Binding this target at the site considered here meant gripping a helix that offers little to hold. Much of the exposed face is built from alanine and other nonpolar side chains, which give no charge and no hydrogen-bonding group to aim at, while carboxylate and amide groups lie among and beside them and lose water at a cost if left unpaired. A flexible stretch at the chain's start adds a further polar edge. A binder therefore had to combine nonpolar contact with well-placed polar partners.

The target was a DUF4440 domain-containing protein from Lysobacter, and the sequence used may represent one domain of it. The binder was a nanobody, a single-domain antibody fragment. Structures and outcomes alike were computed from models of the complex; none was measured at the bench. Residues are numbered sequentially along each chain, not by an antibody scheme.

Target sequence: MDTVALQAHLLELEQRLLQPATRASVAALDGLVADDFVEIASSGRAFGKDEVLTRLPREAGLFQYRIEDFSLRLLGAGLALATYRATIVDADAARPARHSLRSSLWRHEDAGWRMVFHQGTPIAADRD

Starting nanobody sequence: QVQLVESGGGSVQAGGSLRLSCAASGSTLSVKVYGWFRQAPGKEREGVAALYPSGGLTYYANSVKGRFTVSLDNAKNTVYLQMNSLKPEDTALYYCAAALRYVLSSTDPSQYDYWGQGTQVTVSA

The two are predicted to dock like this:
């Protein structure tokens, strides 16, 4: 496995999940998120794929996201851990940007790579 | 449709440097990876370096790590291969290649869709 090629691919999939068009599409989300997906929100609440498919389309276009410092560790055949910094900007730009450190687990499945876990940790939101 | 034109090849003595250029045109915003390959007489084409425009990630074959650097100038749509500390075994026809999809291997030529005509690099002892 060429880990540089895999890192580039998974970075693109992370960026795709953040695009408004993707987030508005149940079919696109279904193809990128595993059936056993779990996210732990910064509020401390955990949720799965069903909520992703229901909630994210209603939020599409409200925020813009930027990924920085993307790093990938291959943990085994078909299993990769991504870590990165995310910047979130409201569409109206009146509010300060929010920053977080993020982790995702990706698993290779027959139809391609799917996200199985995501968690973000806010960085002190006293600055932009 | 992507067109690739290499330049910058030539002859140099061992220890010297050359910079290859690959001018890309057409649907360049769709390119997911640029690769540099080389083929010496009587040998198979081998991957040398690759650059992923999204994120700026680079890959190098072990035989060239620390000596070669790949870069991209987005304003000019030109990929460069800076080759330092050249050795006679670097003598080859060098090709630029591009793929419009993410590849499983940076060095697998079958995964690249578009190819330049190549530029000759000759390193004399």
């Amino acid at each position: 496995m060429d880990t540089v090629a895999l890192q580039a691919h998974l970075l693109e999939l992370e960026q795709r999940l953040l695009q408004p068009a993707t987030r508005a599409s149940v079919a696109a989300l279904d193809g990128l998120v595993a059936d056993d997906f779990v996210e732990i929100a910064s509020s401390g609440r955990a949720f799965g794929k069903d909520e992703v498919l229901t909630r994210l389309p209603r939020e599409a276009g409200l925020f813009q996201y930027r990924i920085e410092d993307f790093s990938l560790r291959l943990l085994g055949a078909g299993l990769a851990l991504a870590t990165y910094r995310a910047t979130i900007v409201d569409a109206d730009a009146a509010r300060p940007a929010r920053h977080s450190l993020r982790s995702s687990l990706w698993r290779h499945e027959d139809a391609g790579w799917r996200m199985v876990f995501h968690q973000g940790t806010p960085i002190a939101a006293d600055r932009d | 449709q992507v067109q690739l034109v290499e330049s910058g090849g030539g002859s140099v003595q061992a220890g010297g440097s050359l910079r290859l250029s690959c001018a890309a045109s057409g649907s360049t915003l769709s390119v997911k990876v640029y690769g540099w390959f080389r083929q010496a007489p009587g040998k198979e084409r081998e991957g040398v370096a690759a650059l992923y425009p999204s994120g700026g990630l680079t890959y190098y074959a072990n035989s060239v790590k620390g000596r070669f650097t790949v870069s991209l100038d987005n304003a000019k749509n030109t990929v460069y291969l800076q080759m330092n500390s050249l050795k006679p075994e670097d003598t080859a026809l060098y090709y630029c290649a591009a793929a419009l999809r993410y590849v499983l291997s940076s060095t697998d030529p079958s995964q690249y869709d578009y190819w330049g005509q190549g530029t000759q690099v000759t390193v004399s002892a």

In the starting model, the nanobody lay against target helix residues Val4 to Gln15 and the loop residue Asp2. From the second binding loop (CDR2), binder Tyr52 packed on target Val4, Ala5 and Ala8, Leu57 on Gln7 and Ala8, and Tyr59 on Asp2 and Val4, while Ser54 hydrogen-bonded to Gln15. From the third loop (CDR3), Tyr102 packed on Ala8, His9 and Glu12, and Ser106 hydrogen-bonded to Asp2 through both its backbone and its side chain. This design was the initial reference.

The first variant carried tyrosine in place of Ser105, a CDR3 residue that made only slight contact with target Asp2 and Ala5. Next to the reference, the Tyr105 variant was predicted to bind the target worse. The model did not place the new side chain reliably, so its contacts could not be read. A large aromatic ring may have been hard to accommodate where a small side chain had sat. The reference was unchanged.

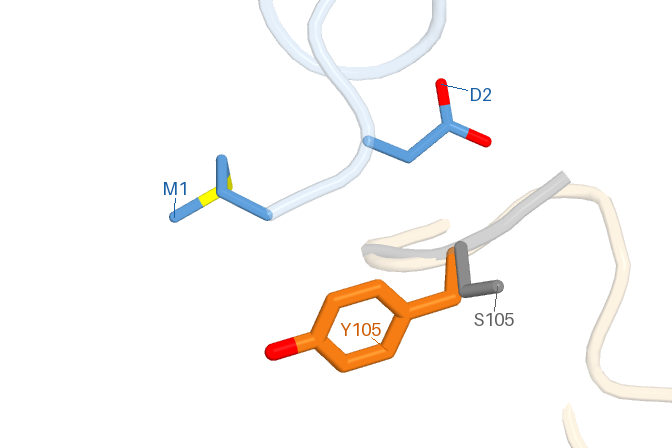
Tyrosine (orange) in place of binder Ser105 (gray), laid onto the earlier design's pose, with target Met1 and Asp2 in blue. Each close-up shows one of several predicted models, with close polar atoms joined by dashes; a bond that most other predictions lack is treated as absent in the text.

The next variant combined two neighboring CDR3 substitutions, proline in place of Val103 and tyrosine in place of Leu104. Val103 had grazed target Ala5, and Leu104 had lightly touched Asp2 and Ala5. For this pair, predicted affinity was up, and by a large margin. Pro103 still only grazed Ala5. Tyr104 packed on target Met1, its side chain hydrogen-bonded to the Met1 backbone, and its own backbone paired with that of Asp2. Because the substitutions arrived together, the gain could not be assigned to either. The double variant became the reference.

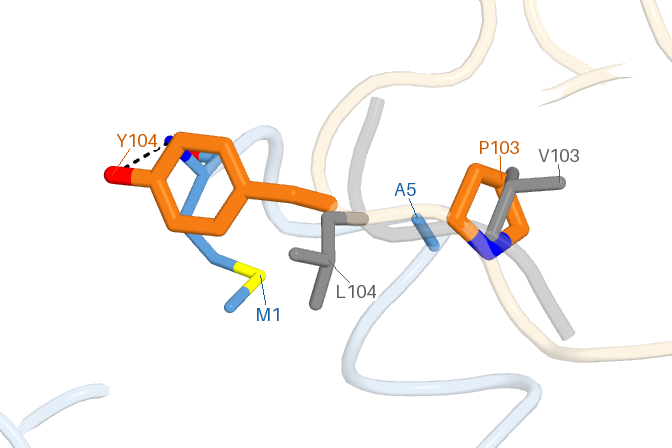
Proline in place of binder Val103 and tyrosine in place of Leu104, with target Met1 and Ala5.

Tyrosine was then placed at Ser106, the CDR3 residue whose backbone and side chain both hydrogen-bonded to target Asp2. If this substitution were made, binding to the target would probably be badly compromised, according to the prediction. No dependable position emerged for Tyr106, and neither hydrogen bond could be confirmed. The likely difficulty was size, a bulky ring replacing a small polar group. The reference stood.

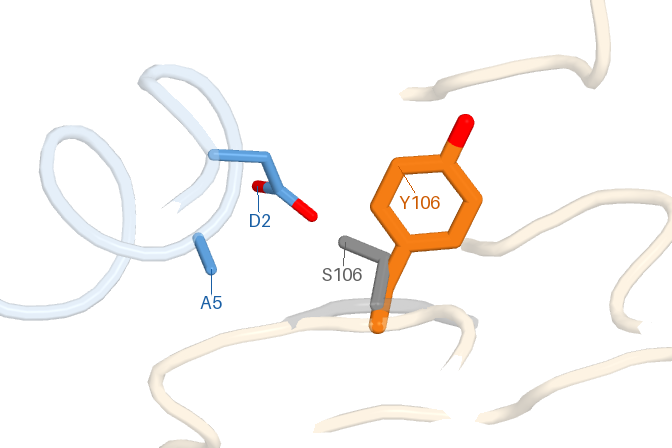
Tyrosine in place of binder Ser106, laid onto the earlier design's pose, with target Asp2 and Ala5.

Another double variant put tyrosine in place of both Lys32, in the first binding loop (CDR1), and Ser54, in CDR2. In the reference, Lys32 formed a salt bridge with target Glu12, and Ser54 hydrogen-bonded to Gln15. The predicted affinity of this variant, set against the reference, came out far behind. Neither tyrosine could be located with confidence. Loss of the positive charge opposite Glu12 may have contributed, but the two effects were not separated. The substitutions were not carried forward.

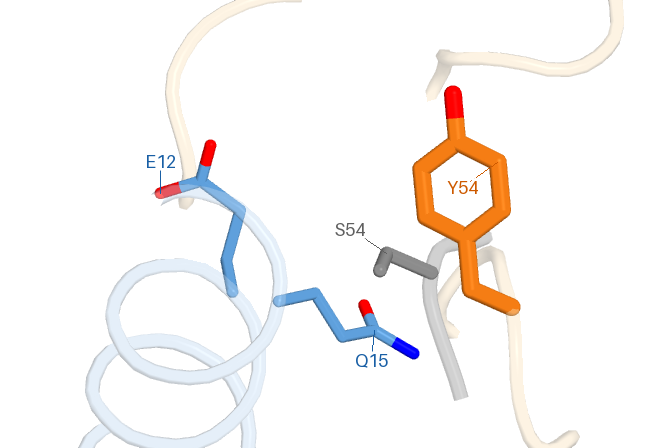
The variant with tyrosine in place of binder Ser54, with target Glu12 and Gln15.

Ser106 was revisited with glycine, which removed the side chain that hydrogen-bonded to target Asp2 but kept a backbone able to do the same. Next to the reference, the Gly106 variant was predicted to bind about equally well. The backbone hydrogen bond to Asp2 persisted and the side-chain one was gone; Tyr59 also lost its packing on Asp2. The serine side chain therefore seemed to add little, and a small residue appeared sufficient here. The reference kept Ser106.

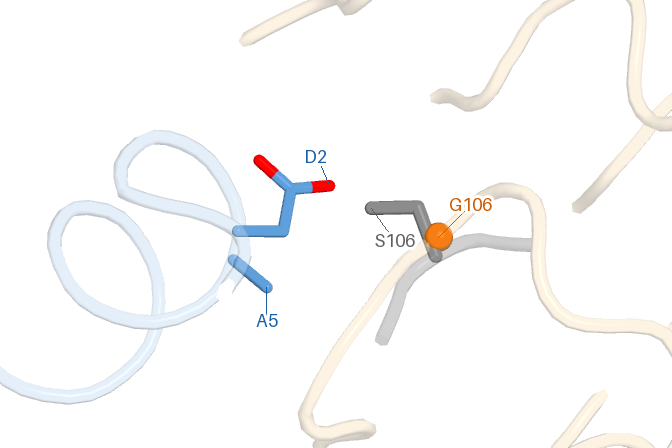
Glycine in place of binder Ser106, with target Asp2 and Ala5.

Leucine in place of Tyr52 tested the CDR2 residue that packed on target Val4, Ala5 and Ala8. Predicted affinity was down, again by a large margin. The modelled interface around Leu52 was too uncertain to interpret. Leucine is nonpolar but lacks an aromatic ring, so the result suggested that greasiness alone did not replace tyrosine. Tyr52 was retained.

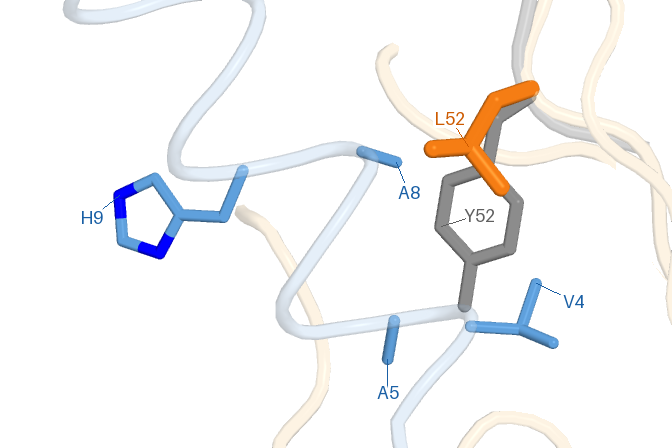
Leucine in place of binder Tyr52, laid onto the earlier design's pose, with target Val4, Ala5, Ala8 and His9.

Isoleucine was next placed at Pro103, which made only glancing contact with target Ala5. If the substitution were made, the prediction was that binding would probably be severely compromised. The position of Ile103 was unresolved. Since Pro103 touched so little, its value may have lain in the restraint proline places on its own backbone, which isoleucine does not supply. The reference remained as it was.

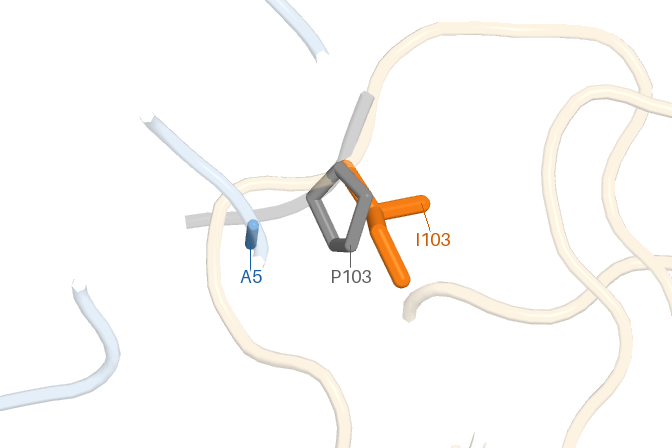
Isoleucine in place of binder Pro103, with target Ala5.

Phenylalanine was tried at the same position, again replacing Pro103 and its light touch on target Ala5. The computed affinity of the Phe103 variant, set against the reference, came out far behind. Here too the model gave no trustworthy contacts for the new side chain. An aromatic ring offered no predicted remedy for the loss of proline, which fits the same inference about backbone restraint. Pro103 stayed.

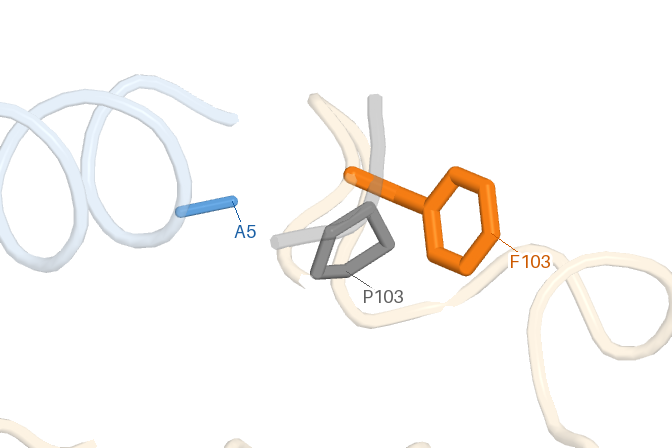
Phenylalanine in place of binder Pro103, with target Ala5.

The neighboring Tyr104 was then replaced by isoleucine. In the reference, Tyr104 packed on target Met1, hydrogen-bonded to its backbone through the side chain, and paired backbone to backbone with Asp2. Next to the reference, the Ile104 variant was predicted to bind better. Yet Ile104 made only slight contact with Ala5, and the listed contacts with Met1 and Asp2 were gone. The contacts did not explain the gain; they indicated only that those made by Tyr104 were not essential to predicted binding. The Ile104 variant became the reference.

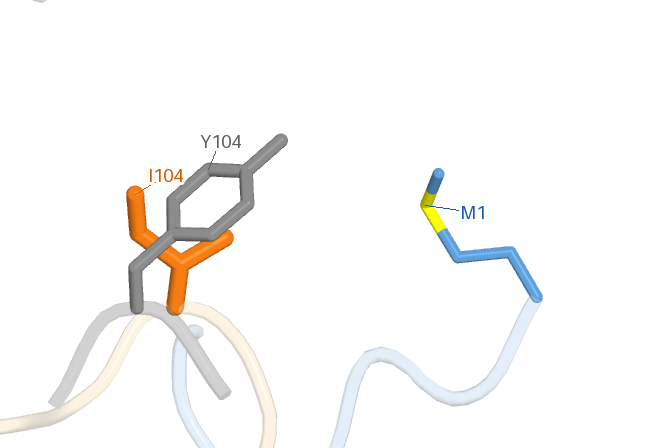
Isoleucine in place of binder Tyr104, with target Met1.

Tryptophan in place of Leu57 enlarged a CDR2 side chain that packed on target Gln7 and Ala8. Predicted affinity was down, by a clear but not extreme margin. Trp57 kept both contacts and added Leu11 and Phe70, so the contact pattern did not explain the loss. More contact was evidently no guarantee of a better prediction. Leu57 was kept.

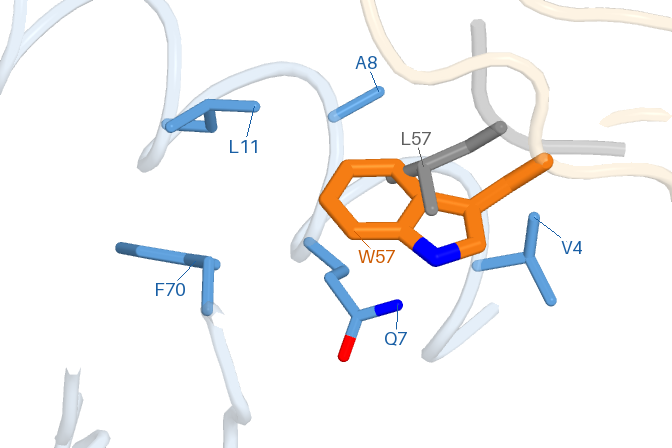
Tryptophan in place of binder Leu57, with target Val4, Gln7, Ala8, Leu11 and Phe70.

Asparagine was placed at Tyr52, still packed on target Val4, Ala5 and Ala8. If this substitution were made, binding was predicted to be heavily compromised. Asn52 had no reliably modelled contacts. A small polar amide would be expected to suit this nonpolar patch poorly. The reference did not change.

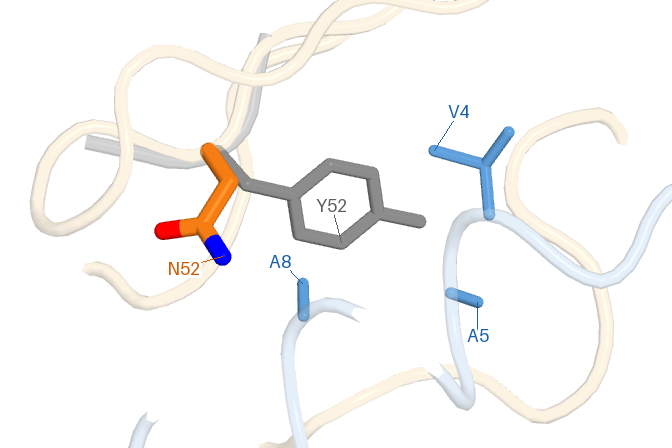
Asparagine in place of binder Tyr52, laid onto the earlier design's pose, with target Val4, Ala5 and Ala8.

Valine then replaced Ser54, which in the current reference made only slight contact with target Glu12 and Gln15. The predicted affinity of the Val54 variant, set against the reference, came out ahead. Val54 packed on Ala8, Leu11 and Glu12. A compact nonpolar side chain probably suited the nonpolar surface offered by Ala8 and Leu11 better than serine's hydroxyl. The Val54 variant became the reference.

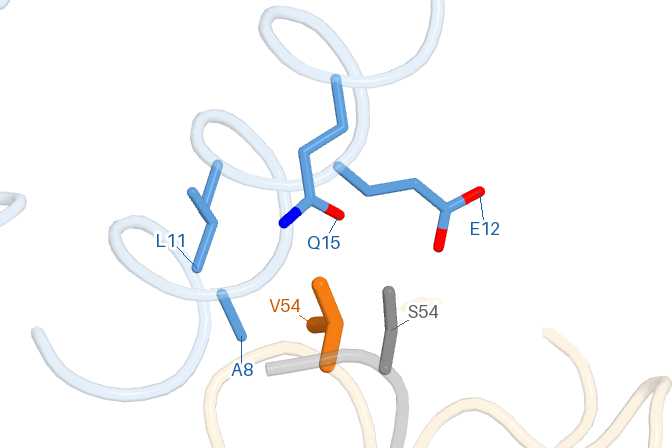
Valine in place of binder Ser54, with target Ala8, Leu11, Glu12 and Gln15.

Aspartate in place of Tyr102 altered a CDR3 residue that packed on target Ala8, His9 and Glu12 and also hydrogen-bonded to Glu12. Next to the reference, the Asp102 variant was predicted to bind far worse. Its modelled placement was not secure enough to assign contacts. Aspartate removed the aromatic ring and brought a negative charge toward acidic Glu12, a probable source of repulsion. Tyr102 was retained.

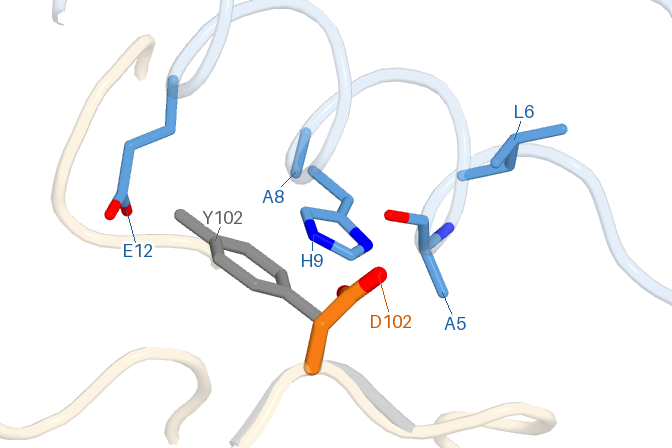
Aspartate in place of binder Tyr102, laid onto the earlier design's pose, with target Ala5, Leu6, Ala8, His9 and Glu12.

Glycine in place of Tyr59 removed a CDR2 side chain that packed on target Asp2 and Val4. Predicted affinity was down, though not drastically. Gly59 held no lasting contact with the target, consistent with the loss of useful packing by the tyrosine side chain. The reference was unchanged.

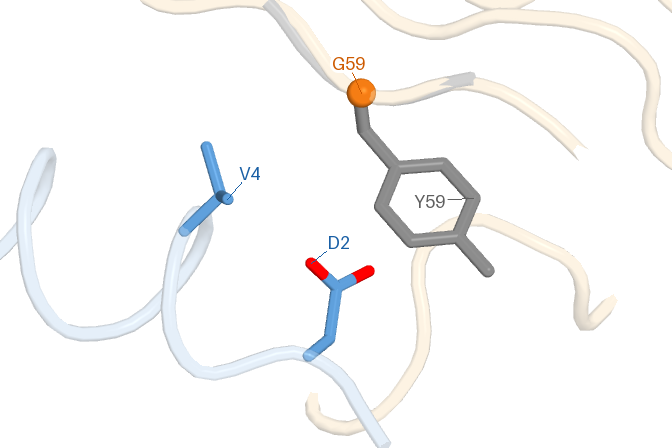
Glycine in place of binder Tyr59, with target Asp2 and Val4.

Methionine was placed at Tyr52, where the reference residue packed on target Val4, Ala5 and Ala8. If made, this substitution would probably leave binding greatly compromised, by the same kind of prediction. Met52 could not be positioned confidently. Its long, flexible, nonpolar side chain was apparently no substitute for the aromatic ring. Tyr52 remained in place.

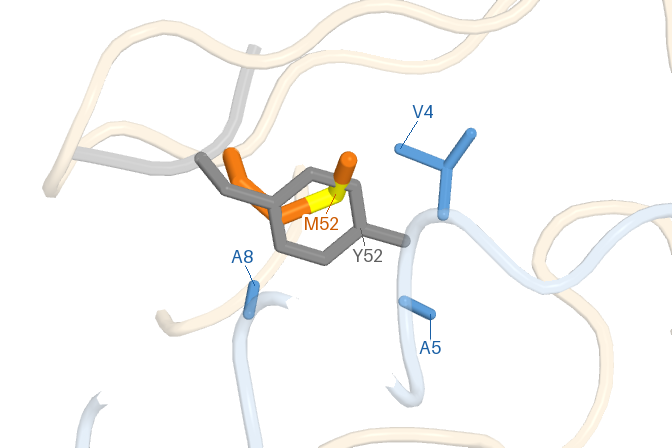
Methionine in place of binder Tyr52, with target Val4, Ala5 and Ala8.

The overall best design was therefore the Val54 variant, which differed from the starting nanobody by valine at 54, proline at 103 and isoleucine at 104. It was predicted to bind far better than the start, with a confidently modelled interface.

Final nanobody sequence: QVQLVESGGGSVQAGGSLRLSCAASGSTLSVKVYGWFRQAPGKEREGVAALYPVGGLTYYANSVKGRFTVSLDNAKNTVYLQMNSLKPEDTALYYCAAALRYPISSTDPSQYDYWGQGTQVTVSA

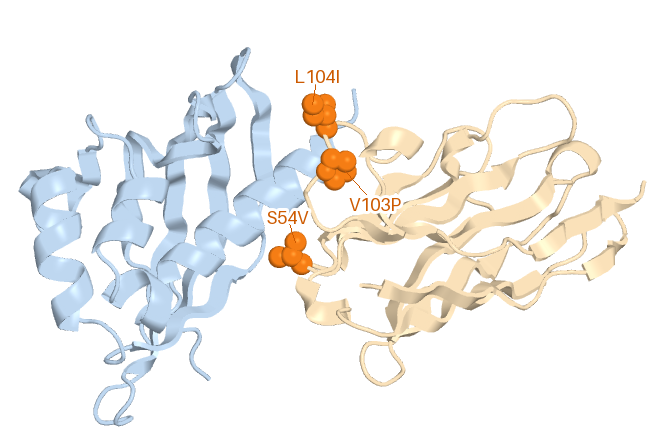
The whole final complex, with the target in pale blue, the binder in pale orange and the side chains that differ from the start as orange spheres.

Taken together, the predictions favored an aromatic anchor at binder position 52 against target Val4, Ala5 and Ala8: leucine, methionine and asparagine all fell far short of tyrosine. They also favored tyrosine at 102, beside Ala8, His9 and Glu12, where aspartate was strongly disfavored, and tyrosine over glycine at 59, near Asp2 and Val4. At 54, compact, nonpolar valine was preferred to serine. At 57, leucine was preferred to tryptophan despite the latter's wider contact.

Near Asp2, the predictions favored a small residue at 106, with serine and glycine nearly equivalent and tyrosine strongly disfavored; serine was also preferred to tyrosine at 105. Proline at 103 outperformed isoleucine and phenylalanine, although its advantage over the original valine was never isolated. Isoleucine at 104 was preferred to tyrosine, but was not compared directly with the original leucine. Lys32 matched its charge to Glu12 and seemed prudent to keep, though its replacement was tested only together with a change at 54. The broad caution was against adding negative charge near Glu12, crowding the loop near Asp2, or counting contacts as if each one guaranteed a gain.